# Designing a minibinder against the protease Prp

The surface covered on Prp, a ribosomal processing cysteine protease from Bacillota, is largely helical, with nonpolar side chains bordered by polar ones. The binder has 64 residues and lays two helices across it.

Target sequence: MTKAVFWIENGEYIGFEISGHTGNNIIGKDIVCAAISAMTMLTVNTICDVYKQRANTSIDDSRASVSFKLKSRNKGSLGLIRGFYNELAALKEDYPENIDIRAEEILRKGVE

Starting binder: MKFKFEISDENYEDALALMESQLEDIYNRYKSDPDFSDEDKKKIKKLLDKILDRFIEILEEAKQ

Computed backbone of the complex, before any changes:
């Protein structure tokens, strides 16, 4: 039902895309959607409004999806995205049929 | 210094206040939704409380 893909660059979580029924919409129809929407809003709004970091944000209402990728970074923002991934993974343990979560490396730059 | 390198206690308090406010708003919308049972609303509240606790830990880890 909900698919979450997190992007990793050089060992750091720098963004994500969440798609499915609710994305960033808090009017989801089940408790899993409510939890995911809450975590997404906490992550995005703290990064942008408190940590003042720049990011590319895209919302596609037809796919019920949200995409968020950092353009500037600080320790707090990176930690929040990693924490969001960890909490979604924990939520999947309780709702394995509702959540598909993955992390993907987006670069081969680290050939060291 | 040209800019701050650390998260101050004030920034932490601002982040916490924002998170608490957002979770309360989310809960209130589900609390008033007739499509959710009373049992589901209890589950949502418990999940949101747990989420807040975990995100507080993330904020604590981000402090310099």
């Amino acid at each position: 039902m909900t698919k979450a893909v997190f992007w990793i660059e050089n060992g750091e979580y720098i963004g994500f895309e969440i798609s499915g029924h609710t994305g960033n919409n808090i009017i989801g129809k089940d408790i899993v959607c409510a939890a995911i929407s809450a975590m997404t809003m906490l992550t995005v709004n703290t990064i942008c409004d408190v940590y003042k970091q720049r990011a590319n944000t895209s919302i596609d209402d037809s796919r019920a999806s949200v995409s968020f990728k950092l353009k500037s970074r600080n320790k707090g923002s990176l930690g929040l995205i990693r924490g969001f991934y960890n909490e979604l993974a924990a939520l999947k343990e309780d709702y394995p049929e509702n959540i598909d979560i993955r992390a993907e490396e987006i670069l081969r730059k680290g050939v060291e | 210094m040209k800019f701050k390198f650390e998260i101050s206690d004030e920034n932490y308090e601002d982040a916490l206040a924002l998170m608490e406010s957002q979770l309360e708003d989310i809960y209130n919308r589900y609390k008033s939704d007739p499509d959710f049972s009373d049992e589901d609303k209890k589950k949502i509240k418990k999940l949101l409380d747990k989420i807040l606790d975990r995100f507080i830990e993330i904020l604590e880890e981000a402090k310099q």

The complexes described here are computer models, and every binding outcome is a prediction drawn from them, not a measurement. All replacements are in the binder, and each mutant is built on and compared with the current lead, the best design so far.

## The central patch and its edges

Problem: In the binder's second helix, Phe55 rests on target Met39, Leu42, Leu80 and Phe84, and Ile58 on target Leu80 and Gly83. What is the expected effect of F55L with I58L?

Solution: Binding is expected to diminish sharply, and the model finds no reliable placement for the binder. Both leucines are nonpolar, so shape probably matters here, though either replacement could be responsible.

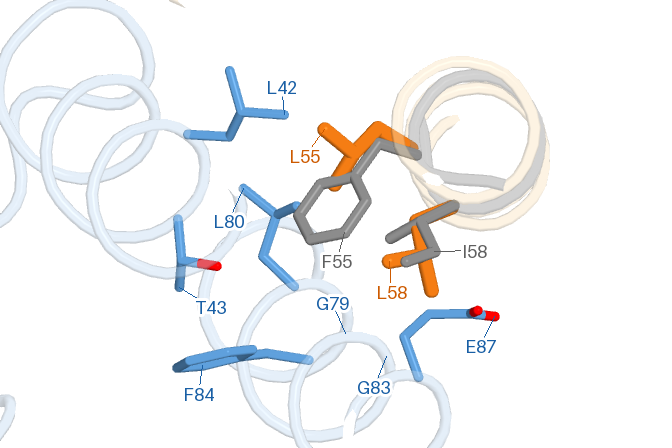
F55L and I58L near target Leu42, Leu80, Gly83 and Phe84, with old side chains gray, new ones orange and target residues blue. Only one of the repeated predictions is pictured each time, with dashes for its possible hydrogen bonds; a bond that most other predictions lack is treated as absent in the text.

Problem: Binder Gln22, in the first helix, lies against target Met41, Leu42 and Asn45. Lys31 has no lasting partner, and Leu48, in the second helix, grazes target Ala38. Is binding lost with Q22A, K31L and L48Y?

Solution: Yes, predicted binding declines steeply, leaving no dependable complex. Alanine may give up useful packing, or tyrosine may crowd the interface, but the replacements cannot be separated.

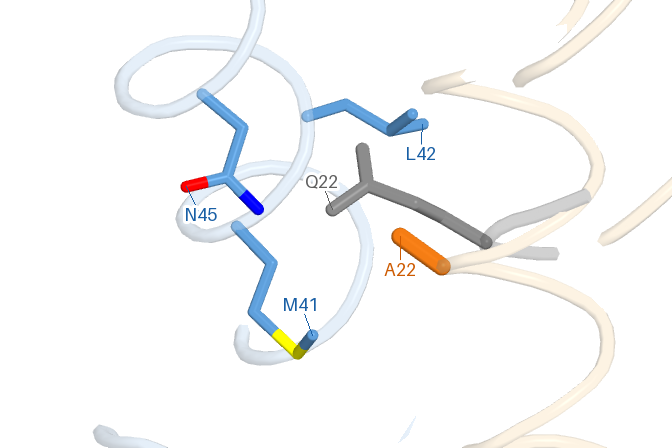
Q22A beside target Met41, Leu42 and Asn45.

Problem: Binder Phe55 and Ile58 cover the patch around target Leu80, while the terminal Gln64 brushes target Lys75. Suppose F55Q, I58A and Q64N are introduced. What happens to binding?

Solution: Predicted binding decreases greatly, and the binder's position becomes uncertain. A polar glutamine and a small alanine would plausibly cover that oily patch poorly.

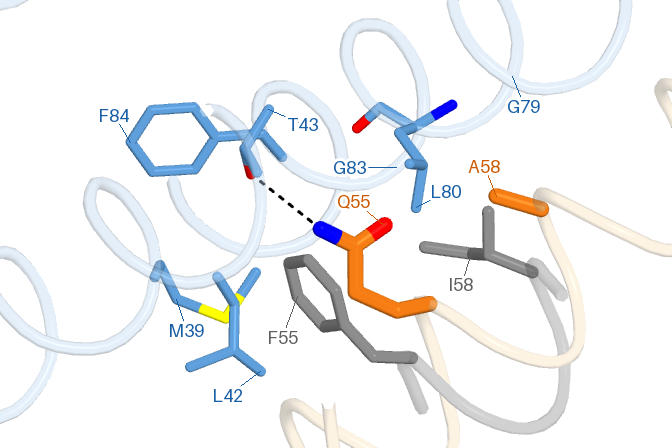
F55Q and I58A near target Met39, Leu42, Leu80 and Phe84.

Problem: What is the expected effect of Q64N alone, which shortens the binder residue brushing target Lys75?

Solution: It is expected to have little effect, so the current lead stays. Asn64 makes a backbone hydrogen bond to target Lys75, while binder Lys43 loses contact with target Ile31. This points to F55Q, I58A or both as the source of the previous drop.

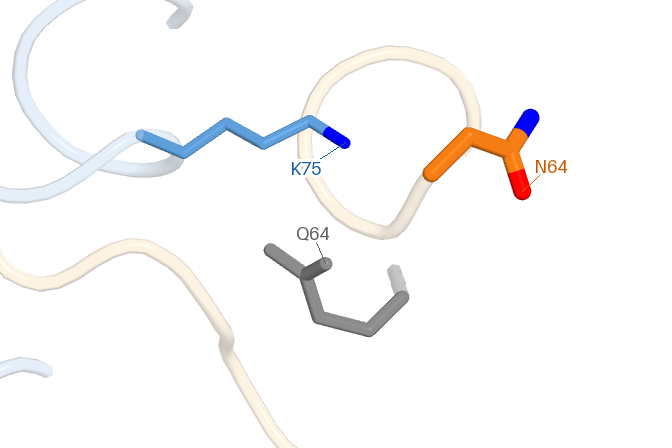
Q64N beside target Lys75.

Problem: Is binding lost with F55H, which changes the ring lying on target Met39, Leu42, Leu80 and Phe84?

Solution: Yes, predicted binding falls heavily, with no trustworthy docking. This mutant isolates position 55. Histidine is aromatic but smaller and more polar, so the patch seems to need a large nonpolar ring.

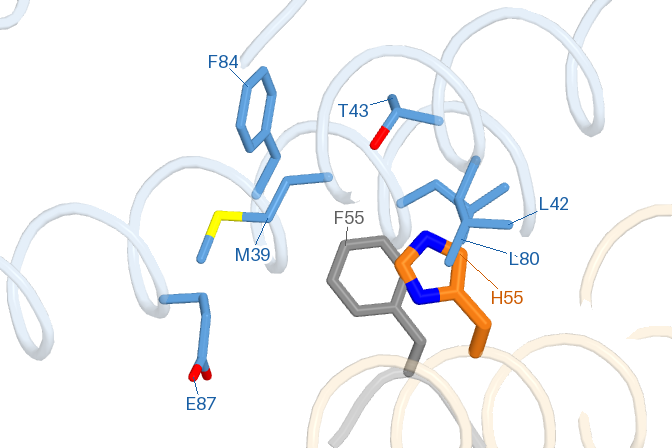
F55H among target Met39, Leu42, Leu80 and Phe84.

Problem: Binder Leu23, in the first helix, touches target Leu42, and Phe36, in the loop between the helices, leans on target Gly28 and Lys29. What happens to binding with L23F and F36E?

Solution: It decreases greatly in the prediction, and no convincing complex forms. A ring at 23 may be too bulky, or glutamate at 36 may sacrifice packing and repel target Asp30.

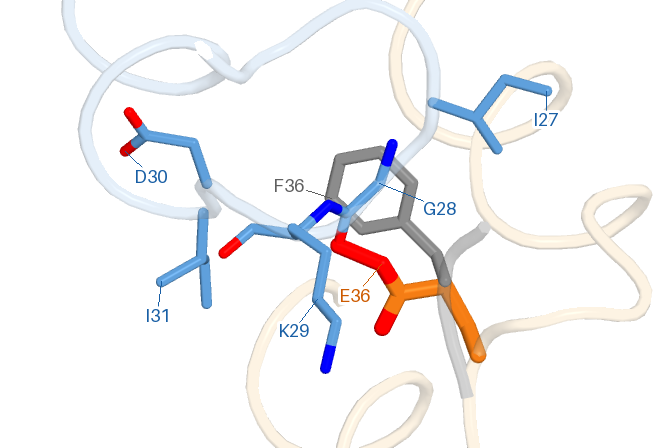
F36E beside target Gly28, Lys29, Asp30 and Ile31.

## The N-terminal loop and first helix

Problem: Phe5, in the binder's N-terminal loop, has no consistent contact with the target. What is the expected effect of F5K?

Solution: It is expected to enhance binding, and this mutant becomes the current lead. Lys5 has no consistent partner either, and binder Lys43 leaves target Ile31, so the contacts do not explain the gain. Lysine may simply suit a water-exposed position.

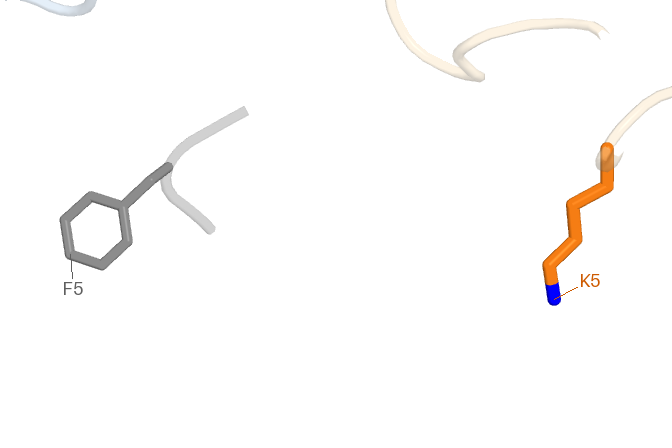
F5K, with no target residue close enough to be drawn.

Problem: In the current lead, loop residue Lys4 has no stable partner, Gln22 touches target Asn45, and Gln64 brushes target Lys75. Is binding lost with K4Y, Q22I and Q64N?

Solution: No, the prediction shows a gain, and all three replacements carry forward. Ile22 packs against target Met41, Leu42 and Asn45, while Tyr4 finds no stable partner and Asn64 only skims Lys75. Nonpolar coverage by Ile22 is a plausible cause, but it is not tested alone.

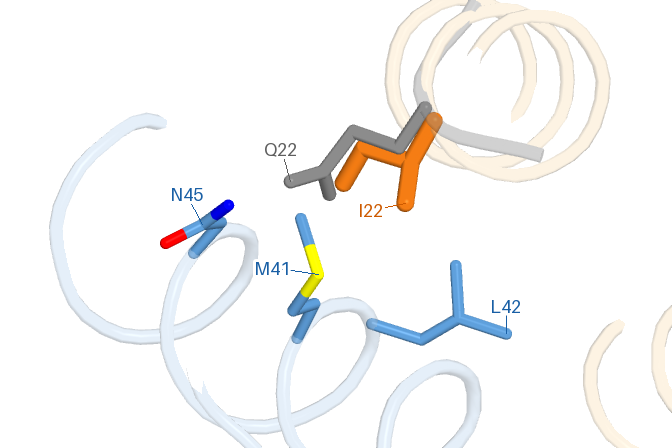
Q22I against target Met41, Leu42 and Asn45.

Problem: In the first helix, binder Met19 rests on target Leu42 and Thr46, and Leu23 on target Leu42. What happens to binding with M19Q and L23I?

Solution: Predicted binding increases, making this the current lead. Both new residues keep contact with target Leu42, and Gln19 hydrogen-bonds to its backbone and to Thr46. Binder Tyr4 also settles against target Arg73 and Asn74 and hydrogen-bonds to Glu12. Glutamine plausibly satisfies polar groups that methionine only covers, though the credit cannot be divided.

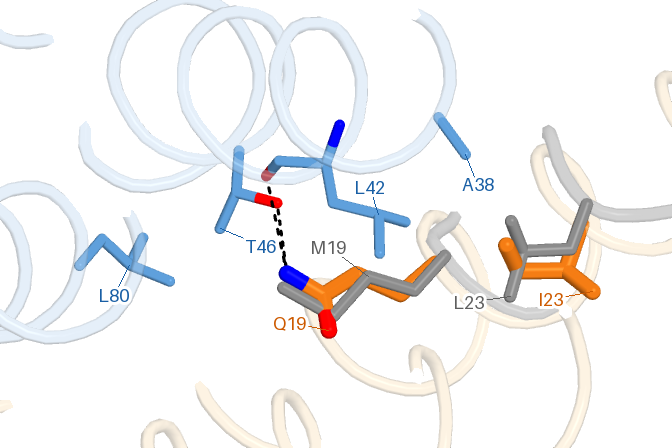
M19Q and L23I near target Ala38, Leu42, Thr46 and Leu80.

## Along the two helices

Problem: In the second helix, binder Leu47 sits on target Ile31 and Ala35, and Leu48 lightly touches target Ala34 and Ala38. What is the expected effect of L47K with L48A?

Solution: Binding is expected to diminish severely, and the model cannot place the binder with confidence. Lysine would bring charge onto a nonpolar surface, and alanine could loosen the binder's own core. Either might account for it.

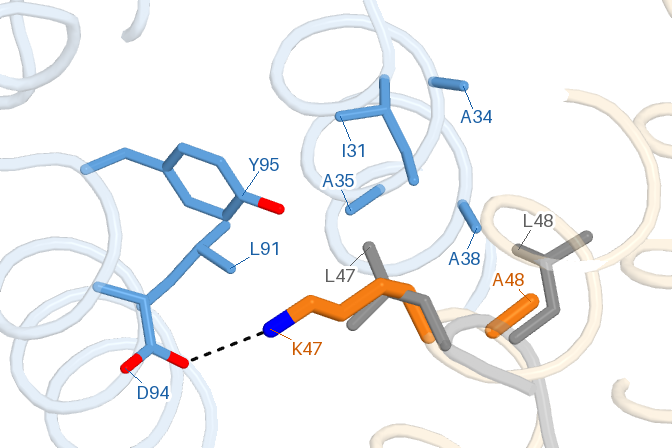
L47K and L48A near target Ile31, Ala34, Ala35 and Ala38.

Problem: Binder Asn11, early in the first helix, touches target Val50. Is binding lost with N11E?

Solution: No, it is predicted to improve, and Glu11 joins the current lead. It packs on target Tyr51 as well as Val50, although binder Ile7 loses target Gly76. No salt bridge appears, so the benefit may come from longer reach, or from glutamate's fit near the start of a helix.

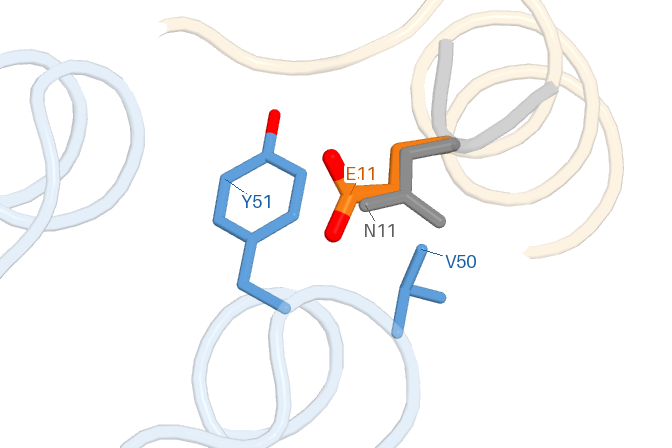
N11E beside target Val50 and Tyr51.

## The second helix

Problem: Binder Ile58 now covers target Gly79, Leu80 and Gly83. What happens to binding with I58V?

Solution: Predicted binding stays put, as does the current lead. Val58 keeps target Gly79 and Leu80 but no longer reaches Gly83. A slightly smaller side chain with the same branching seems sufficient.

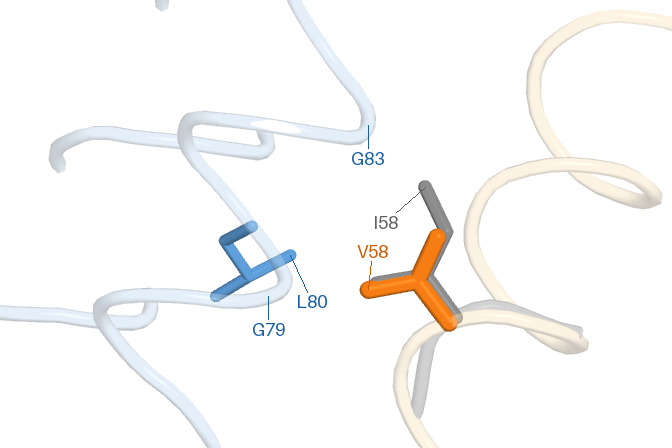
I58V against target Gly79, Leu80 and Gly83.

Problem: Binder Arg54 lies against target Glu87, and Ala62 grazes target Lys75 and Gly76. What is the expected effect of R54K with A62G?

Solution: Little change is expected, and neither is adopted. Lys54 still meets target Glu87, and Gly62 keeps the same faint contacts, suggesting that little of importance is removed.

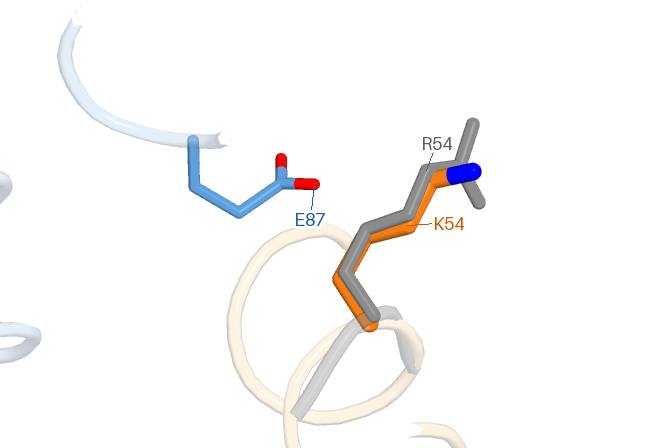
R54K beside target Glu87.

Problem: Binder Ile51 packs against target Ala35 and Met39, while Glu61 only skims target Lys75 and Arg82. Is binding lost with I51F and E61Q?

Solution: Yes, predicted binding declines drastically, with no credible arrangement of the two proteins. Phenylalanine may overfill the space that isoleucine occupies, although losing the negative charge at 61 could also contribute.

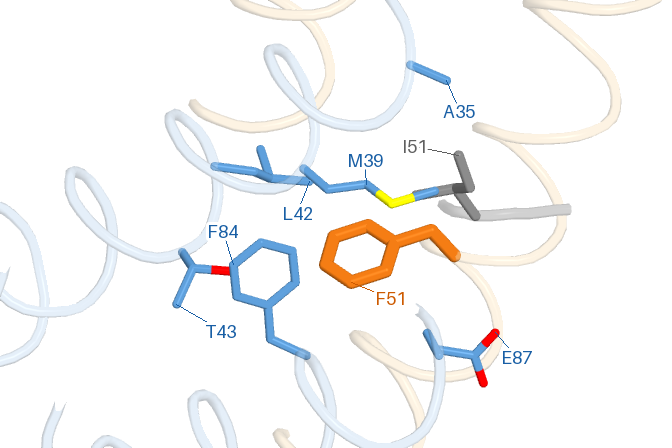
I51F near target Ala35, Met39, Leu42 and Phe84.

Problem: Suppose A62G is introduced alone, removing the binder methyl group near target Lys75 and Gly76. What happens to binding?

Solution: It holds steady in the prediction, and the current lead keeps alanine. Gly62 still grazes both residues. Binder Leu59 gains packing on target Leu80 while Ile58 loses target Gly79, small shifts that may offset each other.

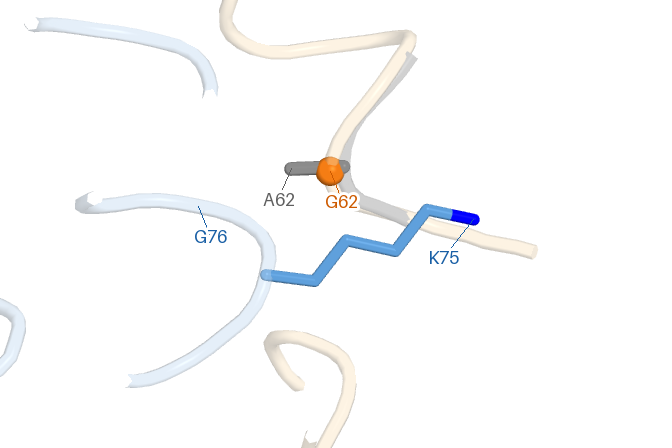
A62G beside target Lys75 and Gly76.

Problem: What is the expected effect of R54K alone, at the binder position lying against target Glu87?

Solution: No real effect is expected, so arginine stays. Lys54 preserves the contact, probably because it too is long and positively charged.

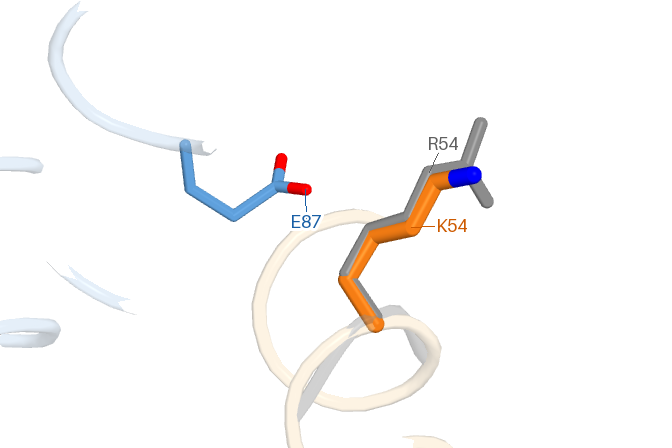
R54K on its own, facing target Glu87.

Problem: Binder Leu59 makes only glancing contact with target Thr46, Tyr51 and Leu80. Is binding lost with L59I?

Solution: No, predicted binding is preserved, and the current lead is unchanged. Ile59 still brushes target Tyr51 and Leu80, though not Thr46. Such loose packing apparently accepts either shape.

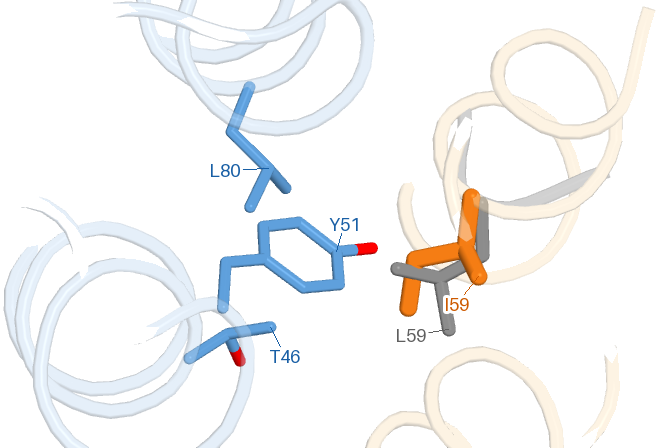
L59I near target Thr46, Tyr51 and Leu80.

## The loops

Problem: Binder Phe36, between the helices, now leans on target Asp30. What happens to binding with F36Y?

Solution: Predicted binding stays about level, and phenylalanine is retained. Tyr36 touches target Asp30 only lightly, so the added hydroxyl seems to offer nothing useful.

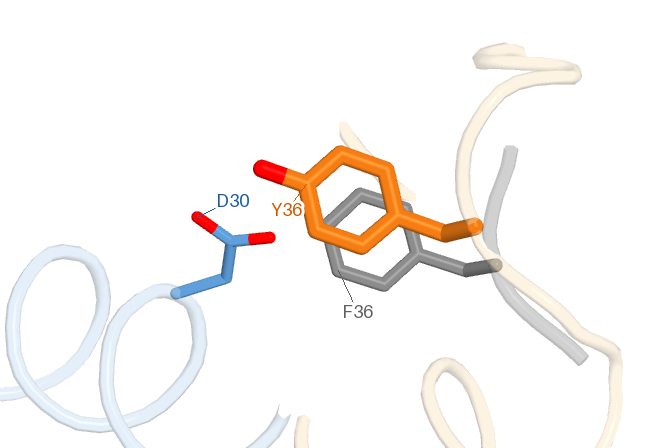
F36Y beside target Asp30.

Problem: Glu6, in the binder's N-terminal loop, just reaches target Lys75. What is the expected effect of E6S?

Solution: It is expected to make little difference and is not kept. Ser6 also just reaches target Lys75, while binder Tyr4 loses its hydrogen bond and packing with target Glu12. Neither that bond nor the charge at 6 appears essential.

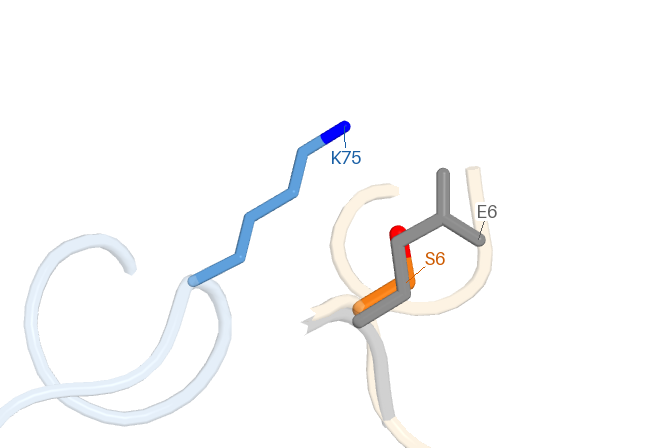
E6S beside target Lys75.

## What Prp wants from a binder

The best design is the lead established by N11E, carrying K4Y, F5K, N11E, M19Q, Q22I, L23I and Q64N. Its interface is modelled with confidence, and it is predicted to bind far better than the start.

Final binder: MKFYKEISDEEYEDALALQESIIEDIYNRYKSDPDFSDEDKKKIKKLLDKILDRFIEILEEAKN

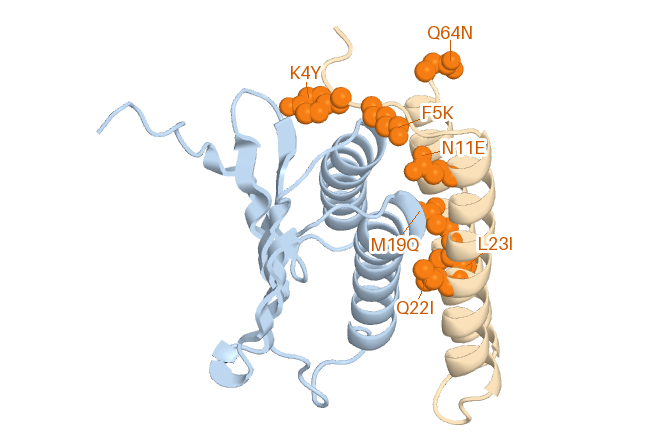
The final complex, with the target pale blue, the binder pale orange and side chains that differ from the start shown as orange spheres.

The predictions favor a close-fitting nonpolar center. On the binder's second helix, that means phenylalanine at 55 over target Met39, Leu42, Leu80 and Phe84, with Leu47 and Ile51 around target Ala35, and isoleucine or valine at 58 on target Leu80. On the first helix, the favored set has Ile22, Ile23 and Ile26 covering target Ala38, Met41 and Leu42, with Gln19 hydrogen-bonding to target Thr46 and the Leu42 backbone.

At the rim, they favor glutamate at 11 beside target Val50 and Tyr51, and lysine over phenylalanine at 5, whose backbone hydrogen-bonds to that of target Lys75 in the final model. Binder Tyr4 rests nearby, on target Arg73 through Lys75 and on Leu78. Binder positions 6, 36, 54, 59, 62 and 64 tolerate the modest changes tried singly.

The clearest thing to avoid is replacing Phe55, since every mutant that does so is predicted to bind far worse. Larger rings at 23, 48 or 51 and charges at 36 or 47 also appear disfavored, though that evidence comes only from combined replacements.